User: The target is a DUF2750 domain-containing protein from Acinetobacter, possibly just one domain of it.
Target sequence: MTIDQKELETILLLDAEDRNEFFFDQISETGLVWGLCGEGWASFLDDAQGIQLFPIWSDQELAEVNAKGEWEGFEGKSFTLQQFVEELIPELLQANMQLSIFKIPADSGFIAHPEVLSKRLASKFAS
Starting nanobody: QVQLVESGGGLVQPGRSLRLSCAASGYTVSNYRMAWYRQAPGKQRELVASIYKTGLTEYADSVKGRFTISRDNGKNTVYLQMNSLKPEDTAVYYCNVGRSDYWGQGTQVTVSS

Predicted structure:
């Protein structure tokens, strides 16, 4: 499931709405959600909304495009969908964080509420 | 509002080709991510191919190199060209607009000798 460099460049040209759709298409096949991890998990403040965001991606290579600046040296680390829904989502809710889906350096990605995303994933894969 | 009508399925021998069509009404197909899904008996519906607003296409590993998704904006129609068909491609095929909850009846593809 490795994205080569040419494919990567093409995928990065998608607008935020289509990057969001690509995320769901990919995780439906792989069953994996990726974050960036160094000493701890990458997160960032969305200045426009004042909300702390946890960024997620569908593929390791896409996450690691963002391993720059304050996240220099961070590496992609995955959750299974089960771990994501049962372990990460509850932590984000407790911390009043939301999700950034498929962030790129140029923008904050698609912002999603953890409870809405959890419900969507549970209904799609549970039955 | 949105109606999706799949057609072009049939019974074919392994190695043959079929072209599925998805006629959409109520929405312009070029303004949305469009996709084909399939569902075999006893299995969950699975994504087969997507075409994004930019024209980028993506495929499930099982069909990559054999299937091609495309759209004709003038006819407001999405296609799935299926080459080198295998028995494991047997399923009901559905198209979907934008990841909506609206599903048509689908079109049956059966690959058998």
């Amino acid at each position: 499931m490795t994205i080569d460099q040419k494919e990567l460049e093409t995928i990065l040209l998608l607008d935020a709405e289509d990057r969001n759709e690509f995320f769901f298409d990919q995780i439906s096949e792989t069953g994996l959600v990726w974050g960036l991890c160094g000493e701890g998990w990458a997160s960032f403040l969305d200045d426009a909304q004042g909300i702390q965001l946890f960024p997620i991606w569908s593929d390791q290579e896409l996450a690691e495009v963002n391993a720059k600046g304050e996240w220099e040296g961070f590496e992609g680390k995955s959750f299974t969908l089960q771990q994501f829904v049962e372990e990460l989502i509850p932590e984000l809710l407790q911390a009043n964080m939301q999700l950034s889906i498929f962030k790129i350096p140029a923008d904050s990605g698609f912002i999603a509420h953890p409870e809405v995303l959890s419900k969507r994933l549970a209904s799609k894969f549970a039955s | 509002q949105v109606q999706l009508v799949e057609s072009g399925g049939g019974l074919v021998q392994p190695g043959r080709s079929l072209r599925l069509s998805c006629a959409a009404s109520g929405y312009t197909v070029s303004n949305y991510r469009m996709a084909w899904y399939r569902q075999a008996p006893g299995k969950q519906r699975e994504l087969v191919a997507s075409i994004y607003k930019t024209g980028l296409t993506e495929y499930a590993d099982s069909v990559k190199g054999r299937f091609t998704i495309s759209r004709d904006n003038g006819k407001n129609t999405v296609y799935l060209q299926m080459n080198s068909l295998k028995p494991e491609d047997t399923a009901v095929y559905y198209c979907n607009v934008g990841r909506s909850d609206y599903w048509g009846q689908g079109t049956q593809v059966t690959v058998s000798s």
What is the site like?

Model: It is mostly helical. Numbering each chain sequentially, the target offers acidic D18, E21 and D25 beside hydrophobic I11, L14 and F22, with basic R120 nearby. All structures and binding effects here are computed estimates, untested by experiment.

User: Binder R33 in CDR1 touches target E21 and pairs with D25. R99 in CDR3 pairs with both and touches F24, but sits near target R120. Does R33K/R99L make the binder less sticky?

Model: No, it is predicted to be much stickier, and becomes the reference. K33 forms salt bridges to both acids, while L99 only grazes E21. Framework Y37 and Q44 gain hydrogen bonds to target K124 and F125. Relieving repulsion from R120 may help, though neither substitution is isolated.

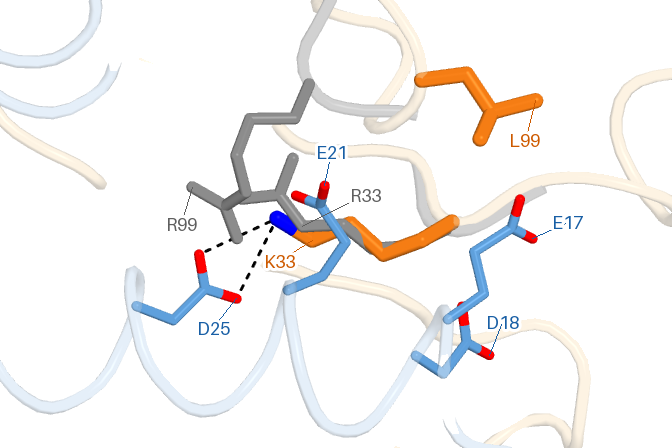
R33K/R99L near target E21 and D25, the old binder overlaid on the new pose, with old side chains gray, new ones orange and target residues blue. In every panel, a dashed line is a polar contact in that particular model; the text counts only contacts that most of the models share.

User: In CDR2, T54 rests on target L14, and L56 on T10, I11 and L14. How does T54R/L56P affect recognition?

Model: Predicted recognition suffers badly, and no reliable pose emerges. Arginine may suit this hydrophobic patch poorly, or proline may distort the loop.

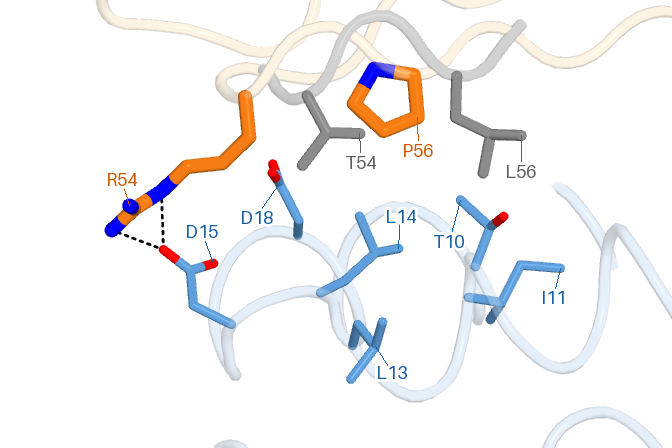
T54R/L56P near target T10, I11 and L14.

User: T54 touches target L14, and L99 grazes E21. What does T54L/L99Y do?

Model: Decline, predicted to be large. The model cannot place this design confidently, so contacts cannot show which substitution is responsible.

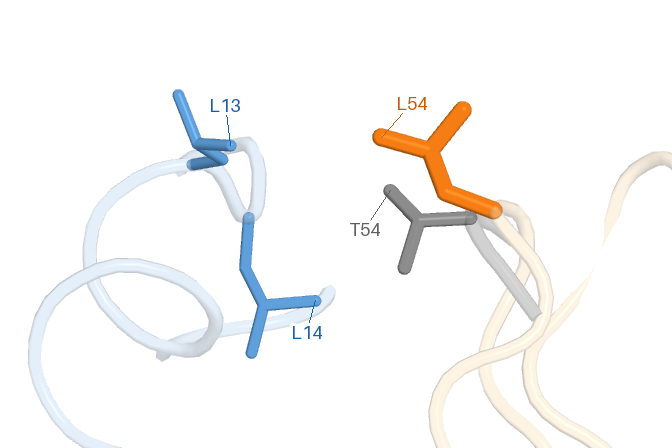
T54L on the earlier pose, beside target L13 and L14.

User: L56 covers target T10, I11 and L14, while G98 in CDR3 brushes E21. With L56I/G98N, is binding predicted to drop?

Model: Yes, sharply, with no dependable pose. Glycine may allow a backbone shape that asparagine disfavors.

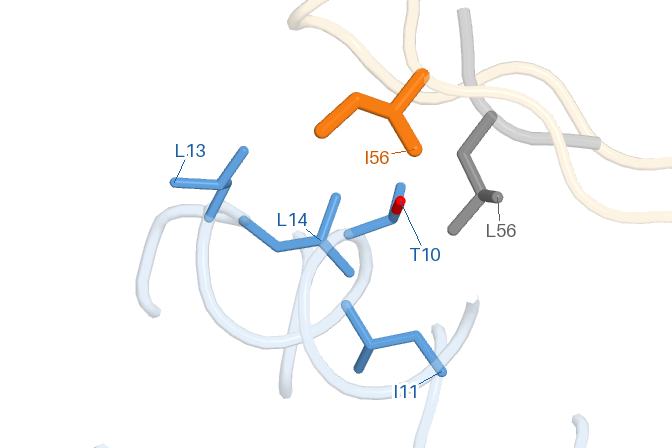
L56I beside target T10, I11 and L14.

User: Keep that substitution at 56 and consider E58 in CDR2, which touches target F22 near the like-charged E7. Is L56I/E58L less sticky?

Model: Yes, less sticky in the prediction. L58 reaches target M1, I11 and F22, but I56 loses I11, and binder K33 and Y52 lose their salt bridge and packing, respectively, with E21. These losses may outweigh new bonds to target T2 and E7.

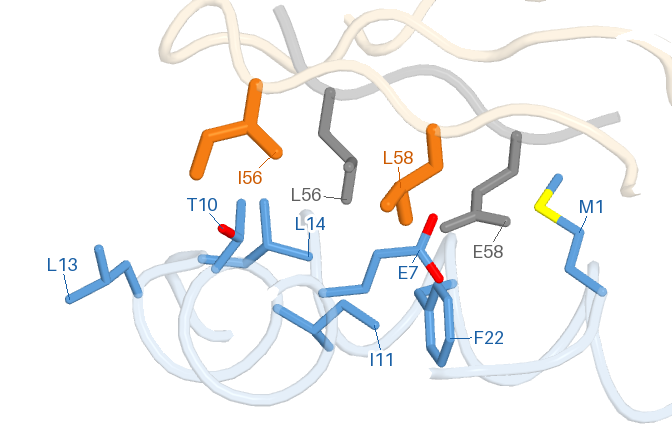
L56I/E58L near target M1, I11, L14 and F22.

User: S50 in CDR2 hydrogen-bonds to target D25, and L99 skims E21. What happens to recognition with S50N/L99D?

Model: It is predicted to suffer greatly. The binder docks differently, with N50 lacking a steady contact and D99 grazing target Q94. Losing the serine's bond or adding an acid near E21 could be responsible.

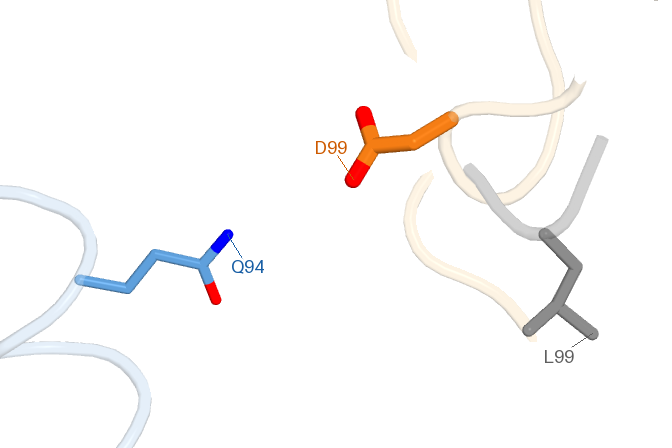
L99D near target Q94, with the old binder overlaid on the new pose.

User: G98 brushes target E21, and D101 in CDR3 hydrogen-bonds to S123. A verdict on G98A/D101I?

Model: Decline, a steep one by prediction, without a trustworthy pose. Isoleucine cannot make that side-chain bond, and alanine may restrict the loop.

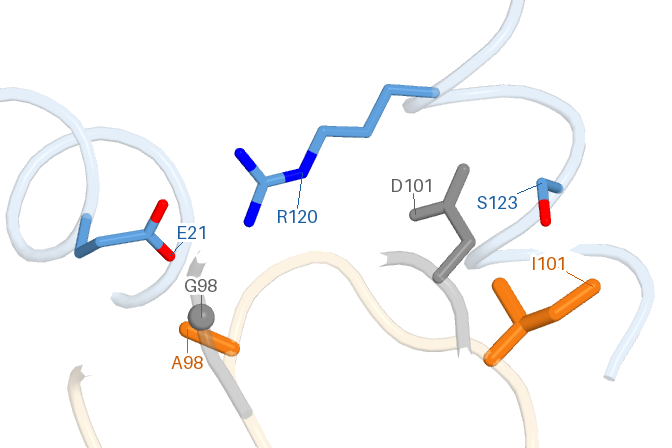
G98A/D101I near target E21, R120 and S123.

User: Y52 in CDR2 lies against target L14, D18, E21 and F22 and hydrogen-bonds to D25; L99 hardly meets E21. Would Y52V/L99I lower binding?

Model: Yes, a large drop is predicted, and the pose is uncertain. Valine is probably too small to replace the ring.

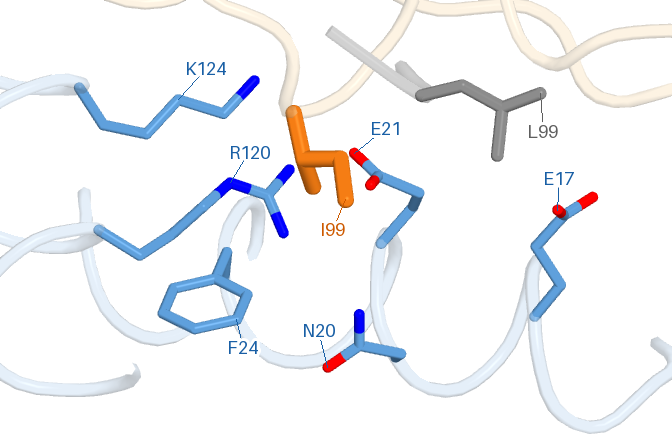
L99I on the earlier pose, near target E17, E21 and R120.

User: T54 sits on target L14, with G98 just reaching E21. Does T54L/G98A reduce stickiness?

Model: Yes, greatly, the model predicts, with no convincing pose. Every design altering 54 or 98 so far fares badly, suggesting tight constraints, though each carries two substitutions.

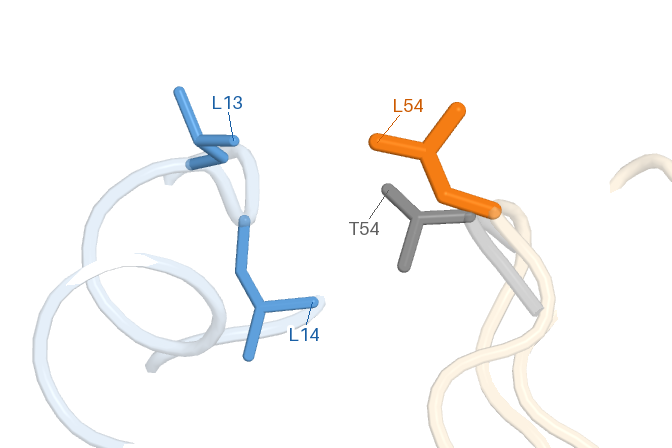
T54L on the earlier pose, next to target L13 and L14.

User: E58 touches target F22 near E7, and L99 grazes E21. How does E58I/L99Y affect recognition?

Model: Predicted recognition improves, making this the reference. I58 packs against target M1, F22 and D25. Y99 contacts E17 and F110 and makes a backbone hydrogen bond with E21, while binder D101 gains a salt bridge to K124. Added packing and less repulsion plausibly help. Since Y99 is tolerated here, T54L looks the likelier problem in their earlier pairing.

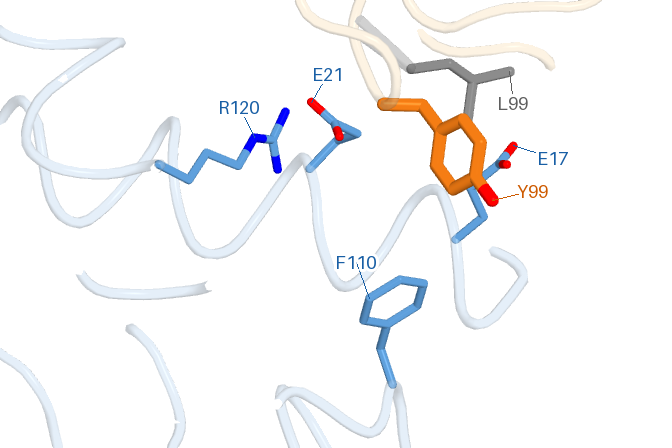
L99Y among target E17, E21, F110 and R120.

User: K33 pairs with target E21 and D25, and I58 meets M1, F22 and D25. A verdict on K33N/I58Q?

Model: Decline, predicted to be severe. No pose is credible, perhaps because neutral asparagine cannot supply those salt bridges.

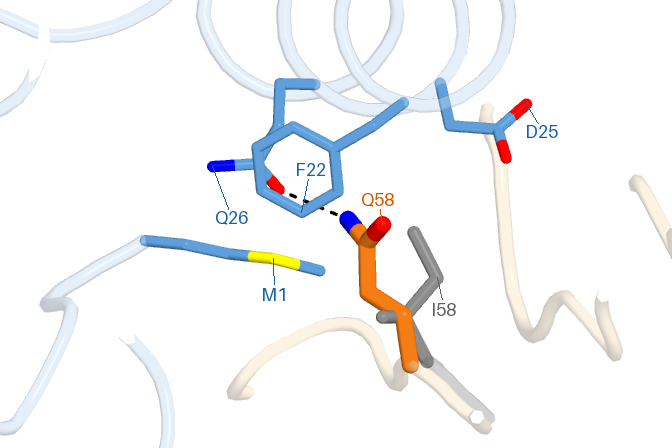
I58Q near target M1, F22, D25 and Q26.

User: Y99 contacts target E17, E21 and F110, while D101 pairs with R120 and K124. Is binding expected to drop with Y99D/D101L?

Model: Yes, it is predicted to drop. D99 touches target R120, and L101 merely skims K119 and S123. Losing the ring and both salt bridges probably outweighs a new bond from binder N96 to K124.

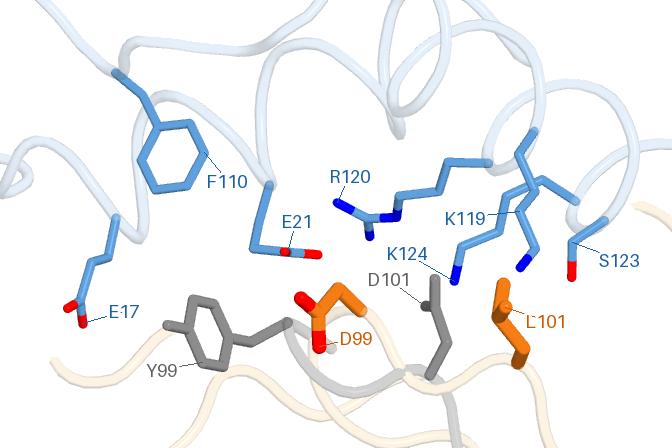
Y99D/D101L near target F110, R120 and K124.

User: I58 covers target M1, F22 and D25, and Y99 reaches E17, E21 and F110. Is I58V/Y99I less sticky?

Model: Yes, according to the prediction. V58 retains only F22, and I99 keeps E17 and E21 but misses F110. The smaller side chains seem to cover too little.

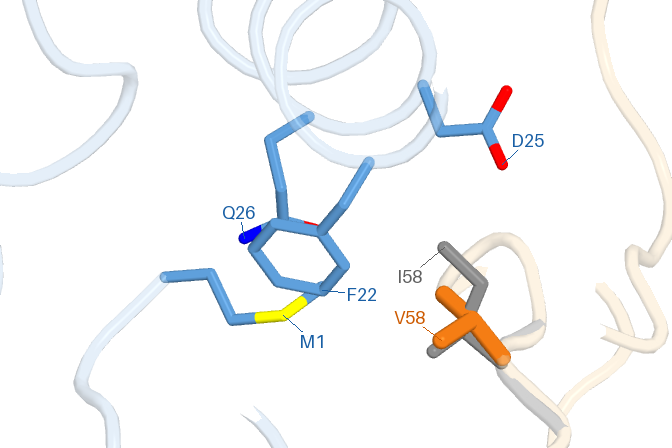
I58V near target M1, F22 and D25.

User: Y52 packs around target F22 and bonds to D25, while I58 touches both and M1. What does Y52F/I58R do to recognition?

Model: Predicted recognition looks essentially the same, so the reference stays. F52 keeps the ring's packing but loses the hydrogen bond. R58 touches target F22, pairs with E7 and hydrogen-bonds to Q26, which may compensate.

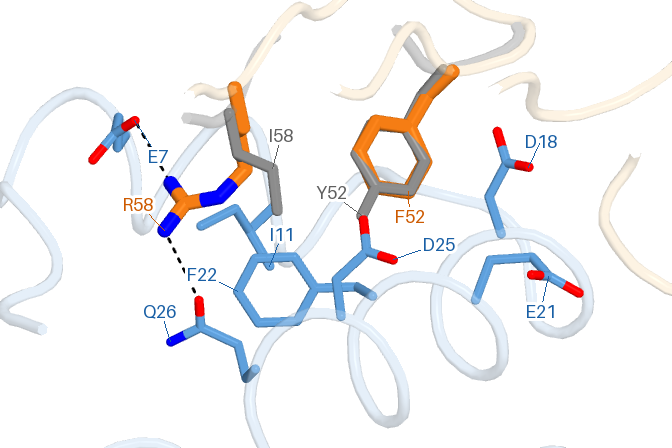
Y52F/I58R near target E7, F22, D25 and Q26.

User: Y52 has that bond to target D25, and Y99 contacts E17, E21 and F110. A verdict on Y52F/Y99G?

Model: Decline, and a large predicted one, with no secure pose. F52 is tolerated alongside R58, so suspicion falls on glycine's missing side chain, though the lost hydroxyl could also matter.

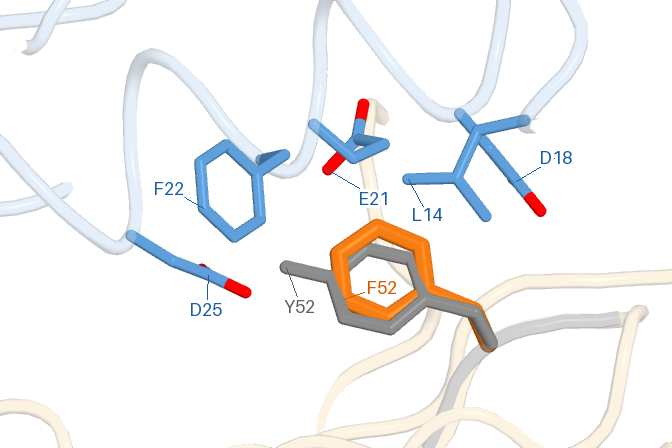
Y52F on the earlier pose, near target L14, F22 and D25.

User: N31 in CDR1 has no steady contact, and K33 pairs with target E21 and D25 near K124. With N31D/K33R, is binding predicted to drop?

Model: No, it is predicted to rise, giving a new reference. R33 keeps both salt bridges, and D31 still lacks a steady contact. Binder Y37, L47 and N96 gain hydrogen bonds to target D25, S28 and K124 respectively, while Y99 leaves E17. A subtle repositioning may help, but the substituted residues' own contacts do not explain the gain.

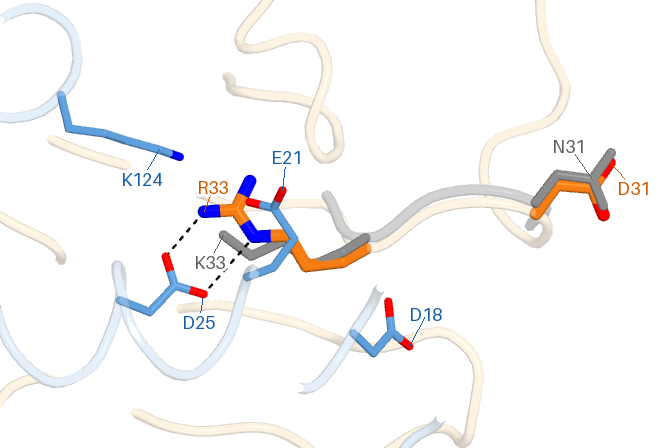
N31D/K33R near target E21, D25 and K124.

User: Which design is best overall?

Model: That one, with a confident modeled interface and far better predicted binding than the start. It carries N31D/E58I/R99Y, with arginine restored at 33.
Final sequence: QVQLVESGGGLVQPGRSLRLSCAASGYTVSDYRMAWYRQAPGKQRELVASIYKTGLTIYADSVKGRFTISRDNGKNTVYLQMNSLKPEDTAVYYCNVGYSDYWGQGTQVTVSS

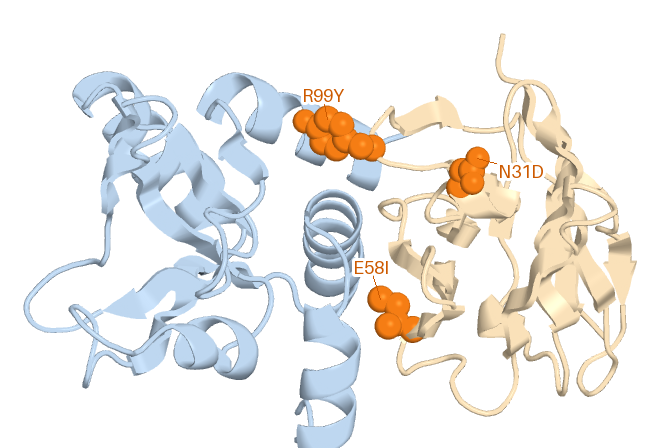
The final complex, with the target pale blue, the binder pale orange and side chains differing from the start as orange spheres.

User: What does this target want from a binder?

Model: The predictions favor positive charge against its acids: arginine or lysine at binder 33 for E21 and D25, and K53 for D15 and E17. Binder Y37, S50 and Y52 surround target D25 with hydrogen bonds, while D101 complements basic R120 and K124.

For packing, they favor an aromatic ring at 52, leucine at 56 over target T10, I11 and L14, and tyrosine at 99 reaching F110. Position 58, over target F22, takes isoleucine, or arginine when paired with F52.

They disfavor replacing binder T54 or G98, shrinking the rings at 52 or 99, putting an acid at 99, and removing the charge at 33 or 101. Each of these lessons rests on paired substitutions, so individual contributions remain inferred.